# Side-chain edits to a nanobody against a Chitinophaga globin

The site on this Chitinophaga globin poses a mixed chemical problem: aromatic and sulfur-containing side chains lie among acidic ones, so a binder must cover nonpolar surface while accommodating charge and exposed backbone. All structures and binding effects reported here were computed, not measured.

Target sequence: MAQKETRVITVVDQKITGLPRGTYALLELYCTDLDCDCRNVYINVINQAFDAPLATISYGWEELAFYKEWMGGDDEMLAEFKGPALTTFATQSQFAQRWLEILTDILNTDVAYVNRLQQHYQLVKTSIKDKQIKK

Starting nanobody: EVQLVESGGGLVQTGDSLRLSCAASGSLPYVEFMAWFRQAPGKQRELVARVAGDGSIKYADFAKVRFTISRDTAKQTVYLQMSSLRPEDTAVYYCAVHQLFKIYWGQGTQVTVSS

Residues are numbered sequentially along each chain, not by an antibody scheme. Every edit was made to the binder and compared with the parent, the best design at that point.

## Trial 1

The edits were E32->Y, R50->H and G53->R. E32 in CDR1 had hydrogen-bonded to target Y42 and T88. In CDR2, R50 had formed a salt bridge with target E80, and G53 a backbone hydrogen bond with T88.

The variant's predicted grip was looser, and the parent stayed. Y32 kept the bond to Y42, H50 lay against target M77 and R53 against F89. Losing the salt bridge and the T88 bonds probably outweighed this packing.

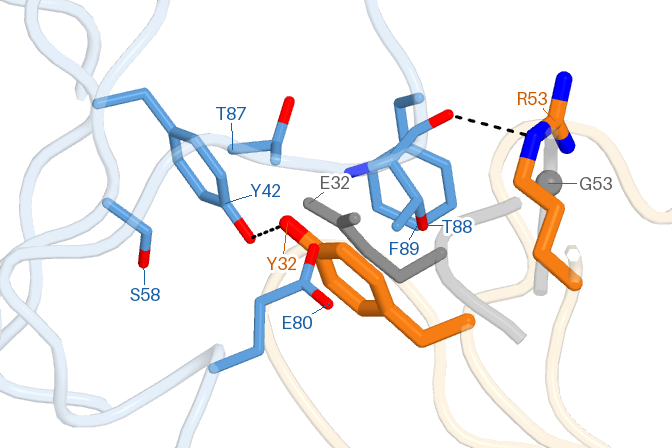
E32->Y and G53->R are shown with target Y42, E80, T88 and F89 (old side chains gray, new ones orange, target residues blue). These views use one predicted model apiece and draw its polar contacts as dashes; the discussion ignores those that don't recur across predictions.

## Trial 2

This trial combined Y30->G, E32->R and D54->N. Binder Y30 in CDR1 had rested on target F89, E32 had bonded to Y42 and T88, and D54 in CDR2 had paired backbones with T88.

Carrying these edits, the binder formed a stronger modelled interaction and became the parent. G30 only grazed F89, and N54 still packed against T88. R32 bridged to target E80 and contacted F81, F89 and the M77 backbone, while binder R50 switched to target D74 and E76. A more positive charge plausibly suited this acidic patch, though no edit was isolated.

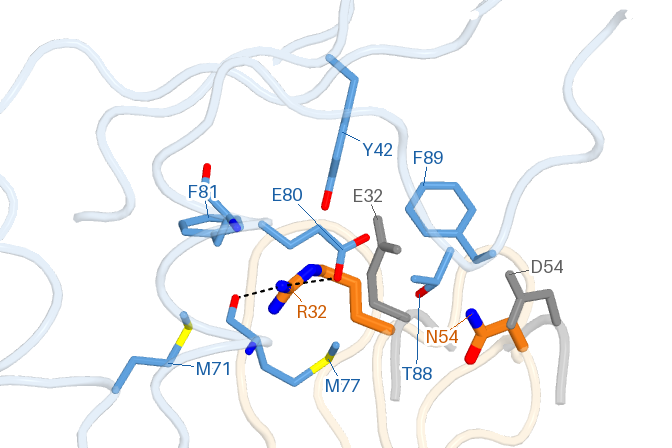
E32->R and D54->N are shown with target M77, E80, F81, T88 and F89.

## Trial 3

G30->R replaced the glycine that grazed target F89.

The binder was predicted to bind far more loosely, and the edit was dropped. R30 packed on F89, but binder R32 and A52 lost contacts with target M77. Bulk here, or lost glycine flexibility, may have shifted the loop.

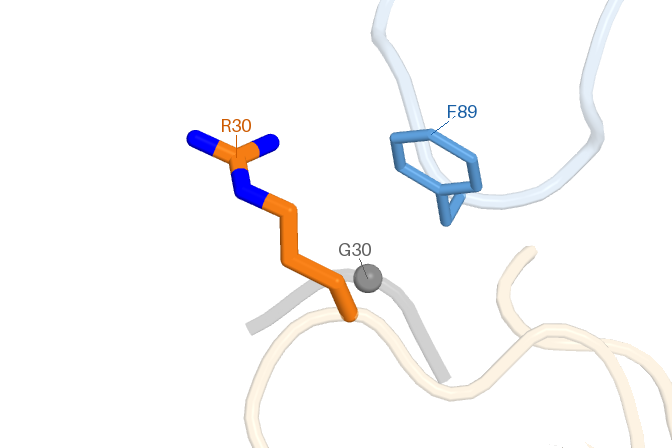
G30->R is shown with target F89.

## Trial 4

The edits were A52->S, L100->I and F101->I. A52 in CDR2 had touched target M77. In CDR3, L100 had packed on target Y42 and F89, and F101 on target Y30, C31, C38, N40, V41 and Y42.

This form gripped far less tightly in the prediction and was discarded. No reliable binding geometry emerged. Removal of the broadly engaged F101 ring was a likely, but unisolated, cause.

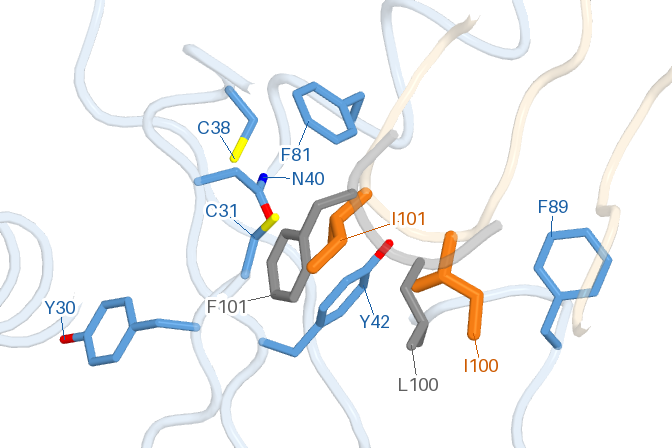
F101->I and L100->I are shown with target Y30, C31, C38, Y42 and F89.

## Trial 5

K58->S in CDR2 accompanied L100->F. The lysine had lain against target D74, and the leucine against Y42 and F89.

The computed result was a loss of binding, so the parent stayed. F100 reproduced leucine's contacts, while binder S58 scarcely reached D74. Removing a cation beside an acid may have hurt, and the ring found no new partner.

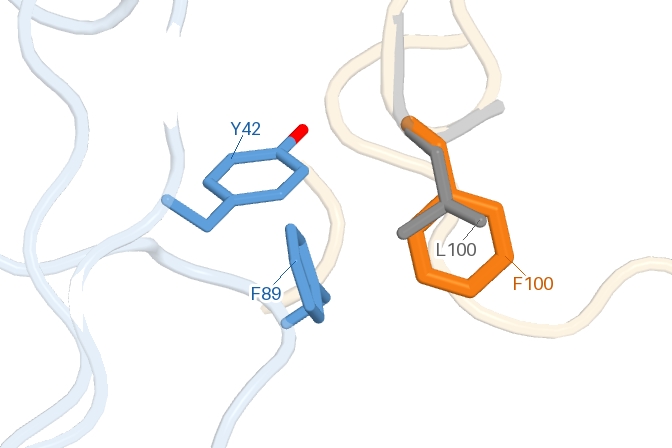
L100->F is shown with target Y42 and F89.

## Trial 6

G30->F and R32->E changed a glycine near target F89 and the arginine paired with E80.

With both in place, predicted binding was worse, and neither was kept. F30 packed on F89, and E32 recovered its original bonds to Y42 and T88. Binder R50 returned to E80 and left D74. The pair nearly reversed trial 2, supporting glycine at 30, arginine at 32, or both.

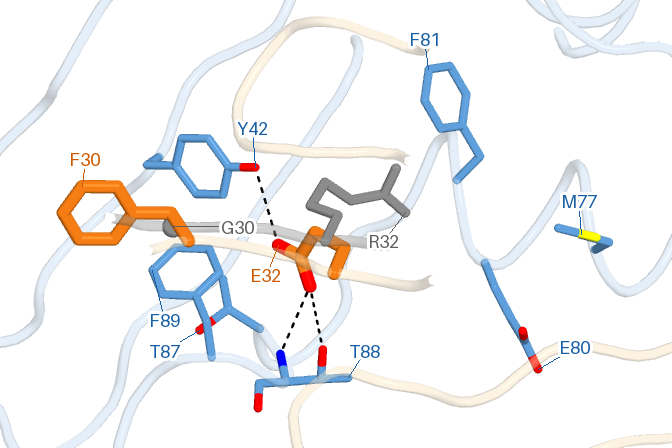
R32->E and G30->F are shown with target Y42, E80, T88 and F89.

## Trial 7

Q99->A and I103->P both fell in CDR3. Q99 had made no persistent target contact, while I103 had packed on target W70 and M71.

The variant's predicted grip was tighter, making it the parent. A99 remained uninvolved, P103 kept isoleucine's partners, and framework F37 regained target G73 and M77. Proline may have stiffened the loop favorably, but the contacts did not establish a cause.

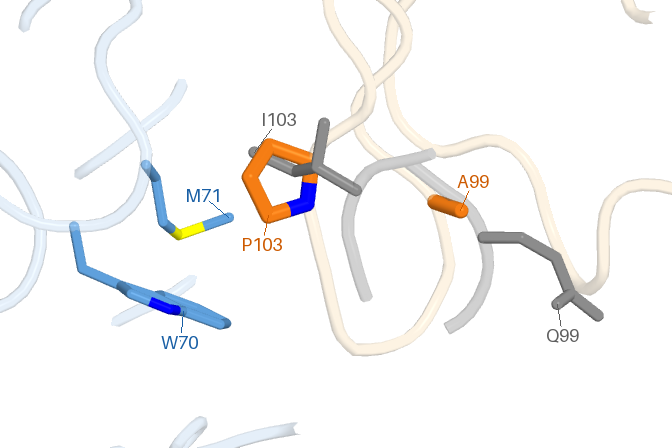
I103->P and Q99->A are shown with target W70 and M71.

## Trial 8

The edits were R50->Q, H98->R and P103->G. R50 had bridged to target D74 and E76, H98 in CDR3 had touched M71 and M77, and P103 had touched W70 and M71.

The modelled interaction was far weaker, and the parent stayed. The binder could not be placed with confidence. Neutralizing position 50, adding charge beside the methionines or loosening CDR3 could each have contributed.

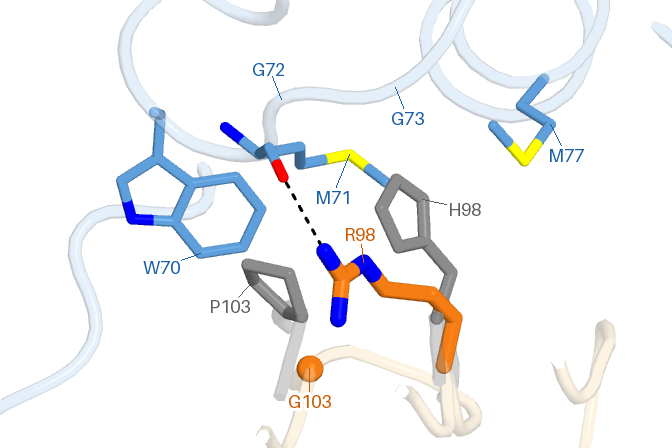
H98->R and P103->G are shown with target W70, M71 and M77.

## Trial 9

F33->V and A35->P in CDR1 accompanied L100->Y. F33 had packed on target M77 and E80, A35 had brushed M77, and L100 had contacted Y42 and F89.

The binder was expected to bind far more loosely and was set aside. V33 and P35 both touched M77, and Y100 kept leucine's contacts, but binder R32 lost its E80 salt bridge and its bonds to M77 and T88. The smaller valine or the backbone-restricting proline may have distorted CDR1.

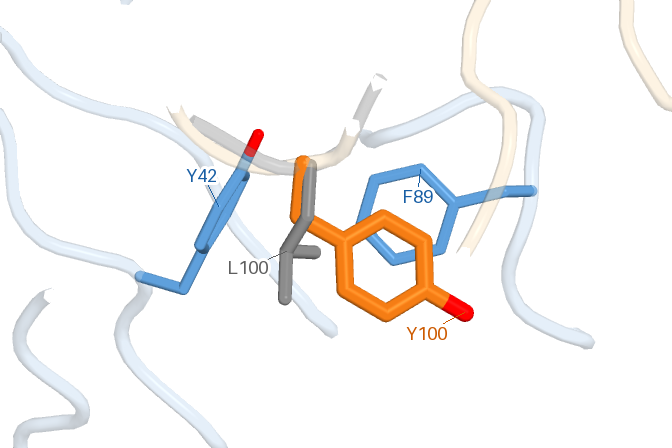
L100->Y is shown with target Y42 and F89.

## Trial 10

L100->G removed the side chain lying against target Y42 and F89.

This form gripped more tightly in the prediction and became the parent. G100 kept the backbone hydrogen bond to Y42, binder R32 also bonded to Y42, and binder F101 regained target V41. The leucine side chain was apparently dispensable, and its removal may have let nearby residues settle.

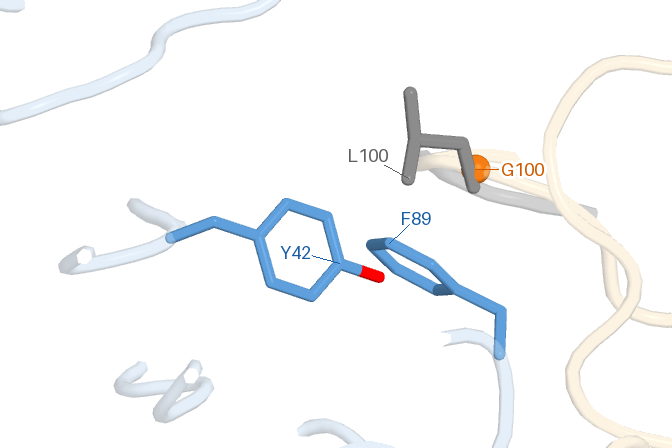
L100->G is shown with target Y42 and F89.

## Trial 11

N54->K replaced an asparagine that, in this parent, packed on target T88 and paired with its backbone.

The computed result was a large loss of binding, and N54 was retained. K54 still touched T88, but the backbone pairing vanished, as did binder R32's bond to T88 and some packing on M77. Lysine may have disturbed the turn, since trial 2 had improved even without that pairing.

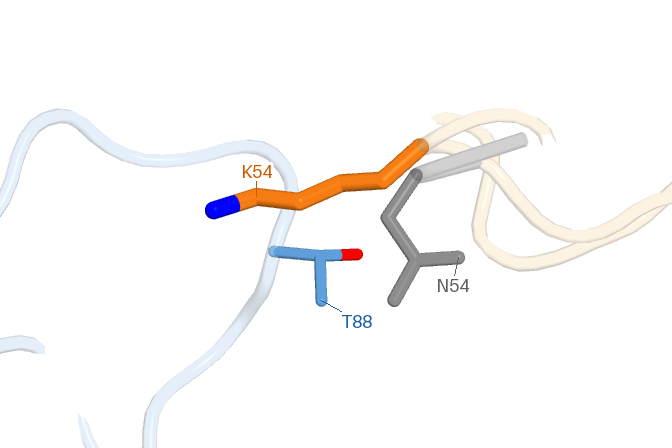
N54->K is shown with target T88, with the old binder superimposed on the new pose.

## Trial 12

V31->N in CDR1 accompanied F101->V. V31 had skimmed target T88 and F89, while F101 had occupied the pocket around C31, C38, Y42 and F81.

Predicted binding was far worse, and the parent stayed. No dependable complex was obtained. As with isoleucine, a smaller branched residue probably could not replace the ring, although V31->N may have contributed.

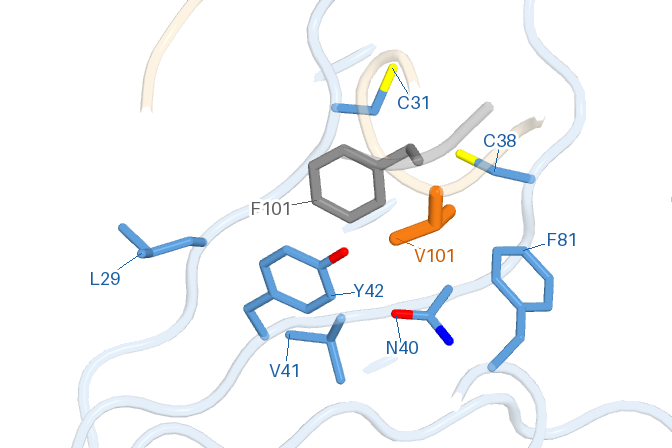
F101->V is shown with target C31, C38, N40, Y42 and F81.

## Trial 13

H98->L replaced a histidine that packed on target M71 and M77 and hydrogen-bonded to the M71 backbone.

The variant's predicted grip was looser, so H98 was kept. L98 packed on M71 and F81 but could not make the hydrogen bond, and binder F101 lost contact with F81. Histidine's combination of packing and polarity seemed the better fit.

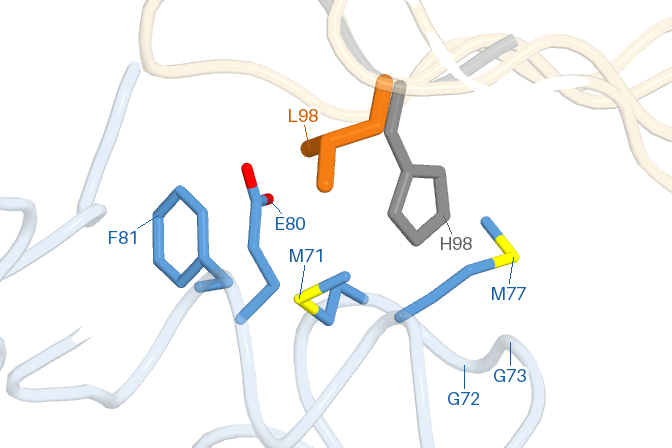
H98->L is shown with target M71, M77 and F81.

## Trial 14

The edits were R32->V and P103->F. R32 had engaged target Y42, E80, F81, T88 and F89, and P103 had rested on W70 and M71.

The modelled interaction was far weaker, and both edits were dropped. The binder's placement was uncertain. Valine could not form the salt bridge, and phenylalanine may have crowded W70, but these effects were not separated.

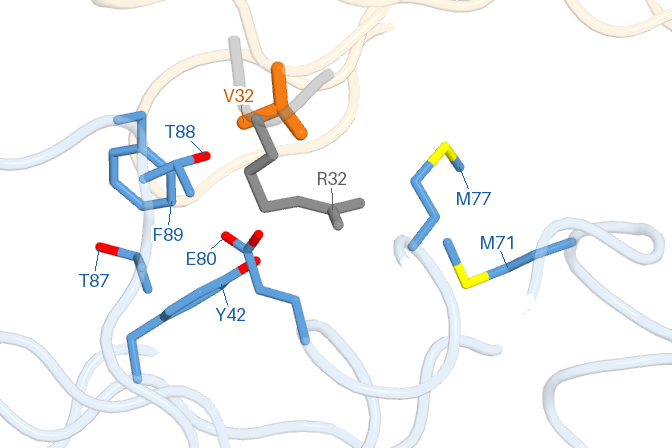
R32->V is shown with target Y42, M77, E80, T88 and F89.

## Trial 15

A52->V accompanied F101->E. A52 had packed on target T88, and F101 in the pocket lined by target Y30, C31, C38 and Y42.

The binder was predicted to bind far more loosely, and the parent stayed. No credible pose was found. Burying a carboxylate in a largely nonpolar pocket was probably costly, and valine may have crowded T88.

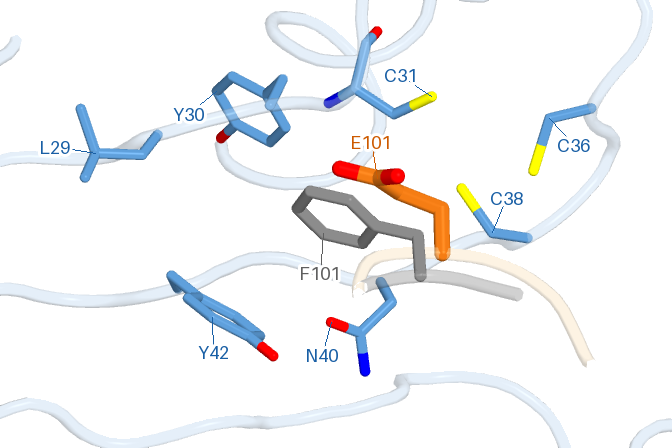
F101->E is shown with target Y30, C31, C38, N40 and Y42.

## What the predictions favor

The best design came from trial 10 and carried Y30->G, E32->R, D54->N, Q99->A, L100->G and I103->P. Its predicted binding was far better than the starting design's, and its interface was modelled with confidence.

Final sequence: EVQLVESGGGLVQTGDSLRLSCAASGSLPGVRFMAWFRQAPGKQRELVARVAGNGSIKYADFAKVRFTISRDTAKQTVYLQMSSLRPEDTAVYYCAVHAGFKPYWGQGTQVTVSS

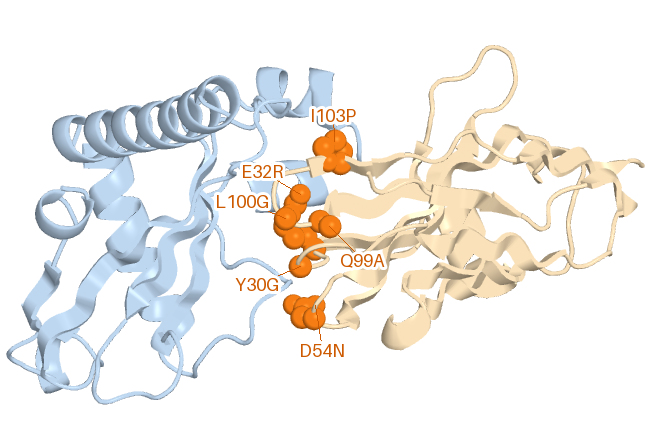
The final complex is shown with the target in pale blue, the binder in pale orange and side chains that differ from the start as orange spheres.

The predictions favor an aromatic ring at binder position 101, in the pocket around target C31, C38 and Y42, and arginines at 32 and 50 facing target E80, D74 and E76. They favor F33, F37, H98 and P103 covering the target surface around W70, M71 and M77, with H98 also bonding to backbone. Small residues suit positions 30 and 100, and the binder's G53–N54 turn supplies backbone bonds to target T88.

Single edits argue against arginine at 30, lysine at 54 and leucine at 98. Combined edits also caution against replacing F101, R32 or R50. Positive charge appears useful where it meets a target acid, rather than everywhere on the binder.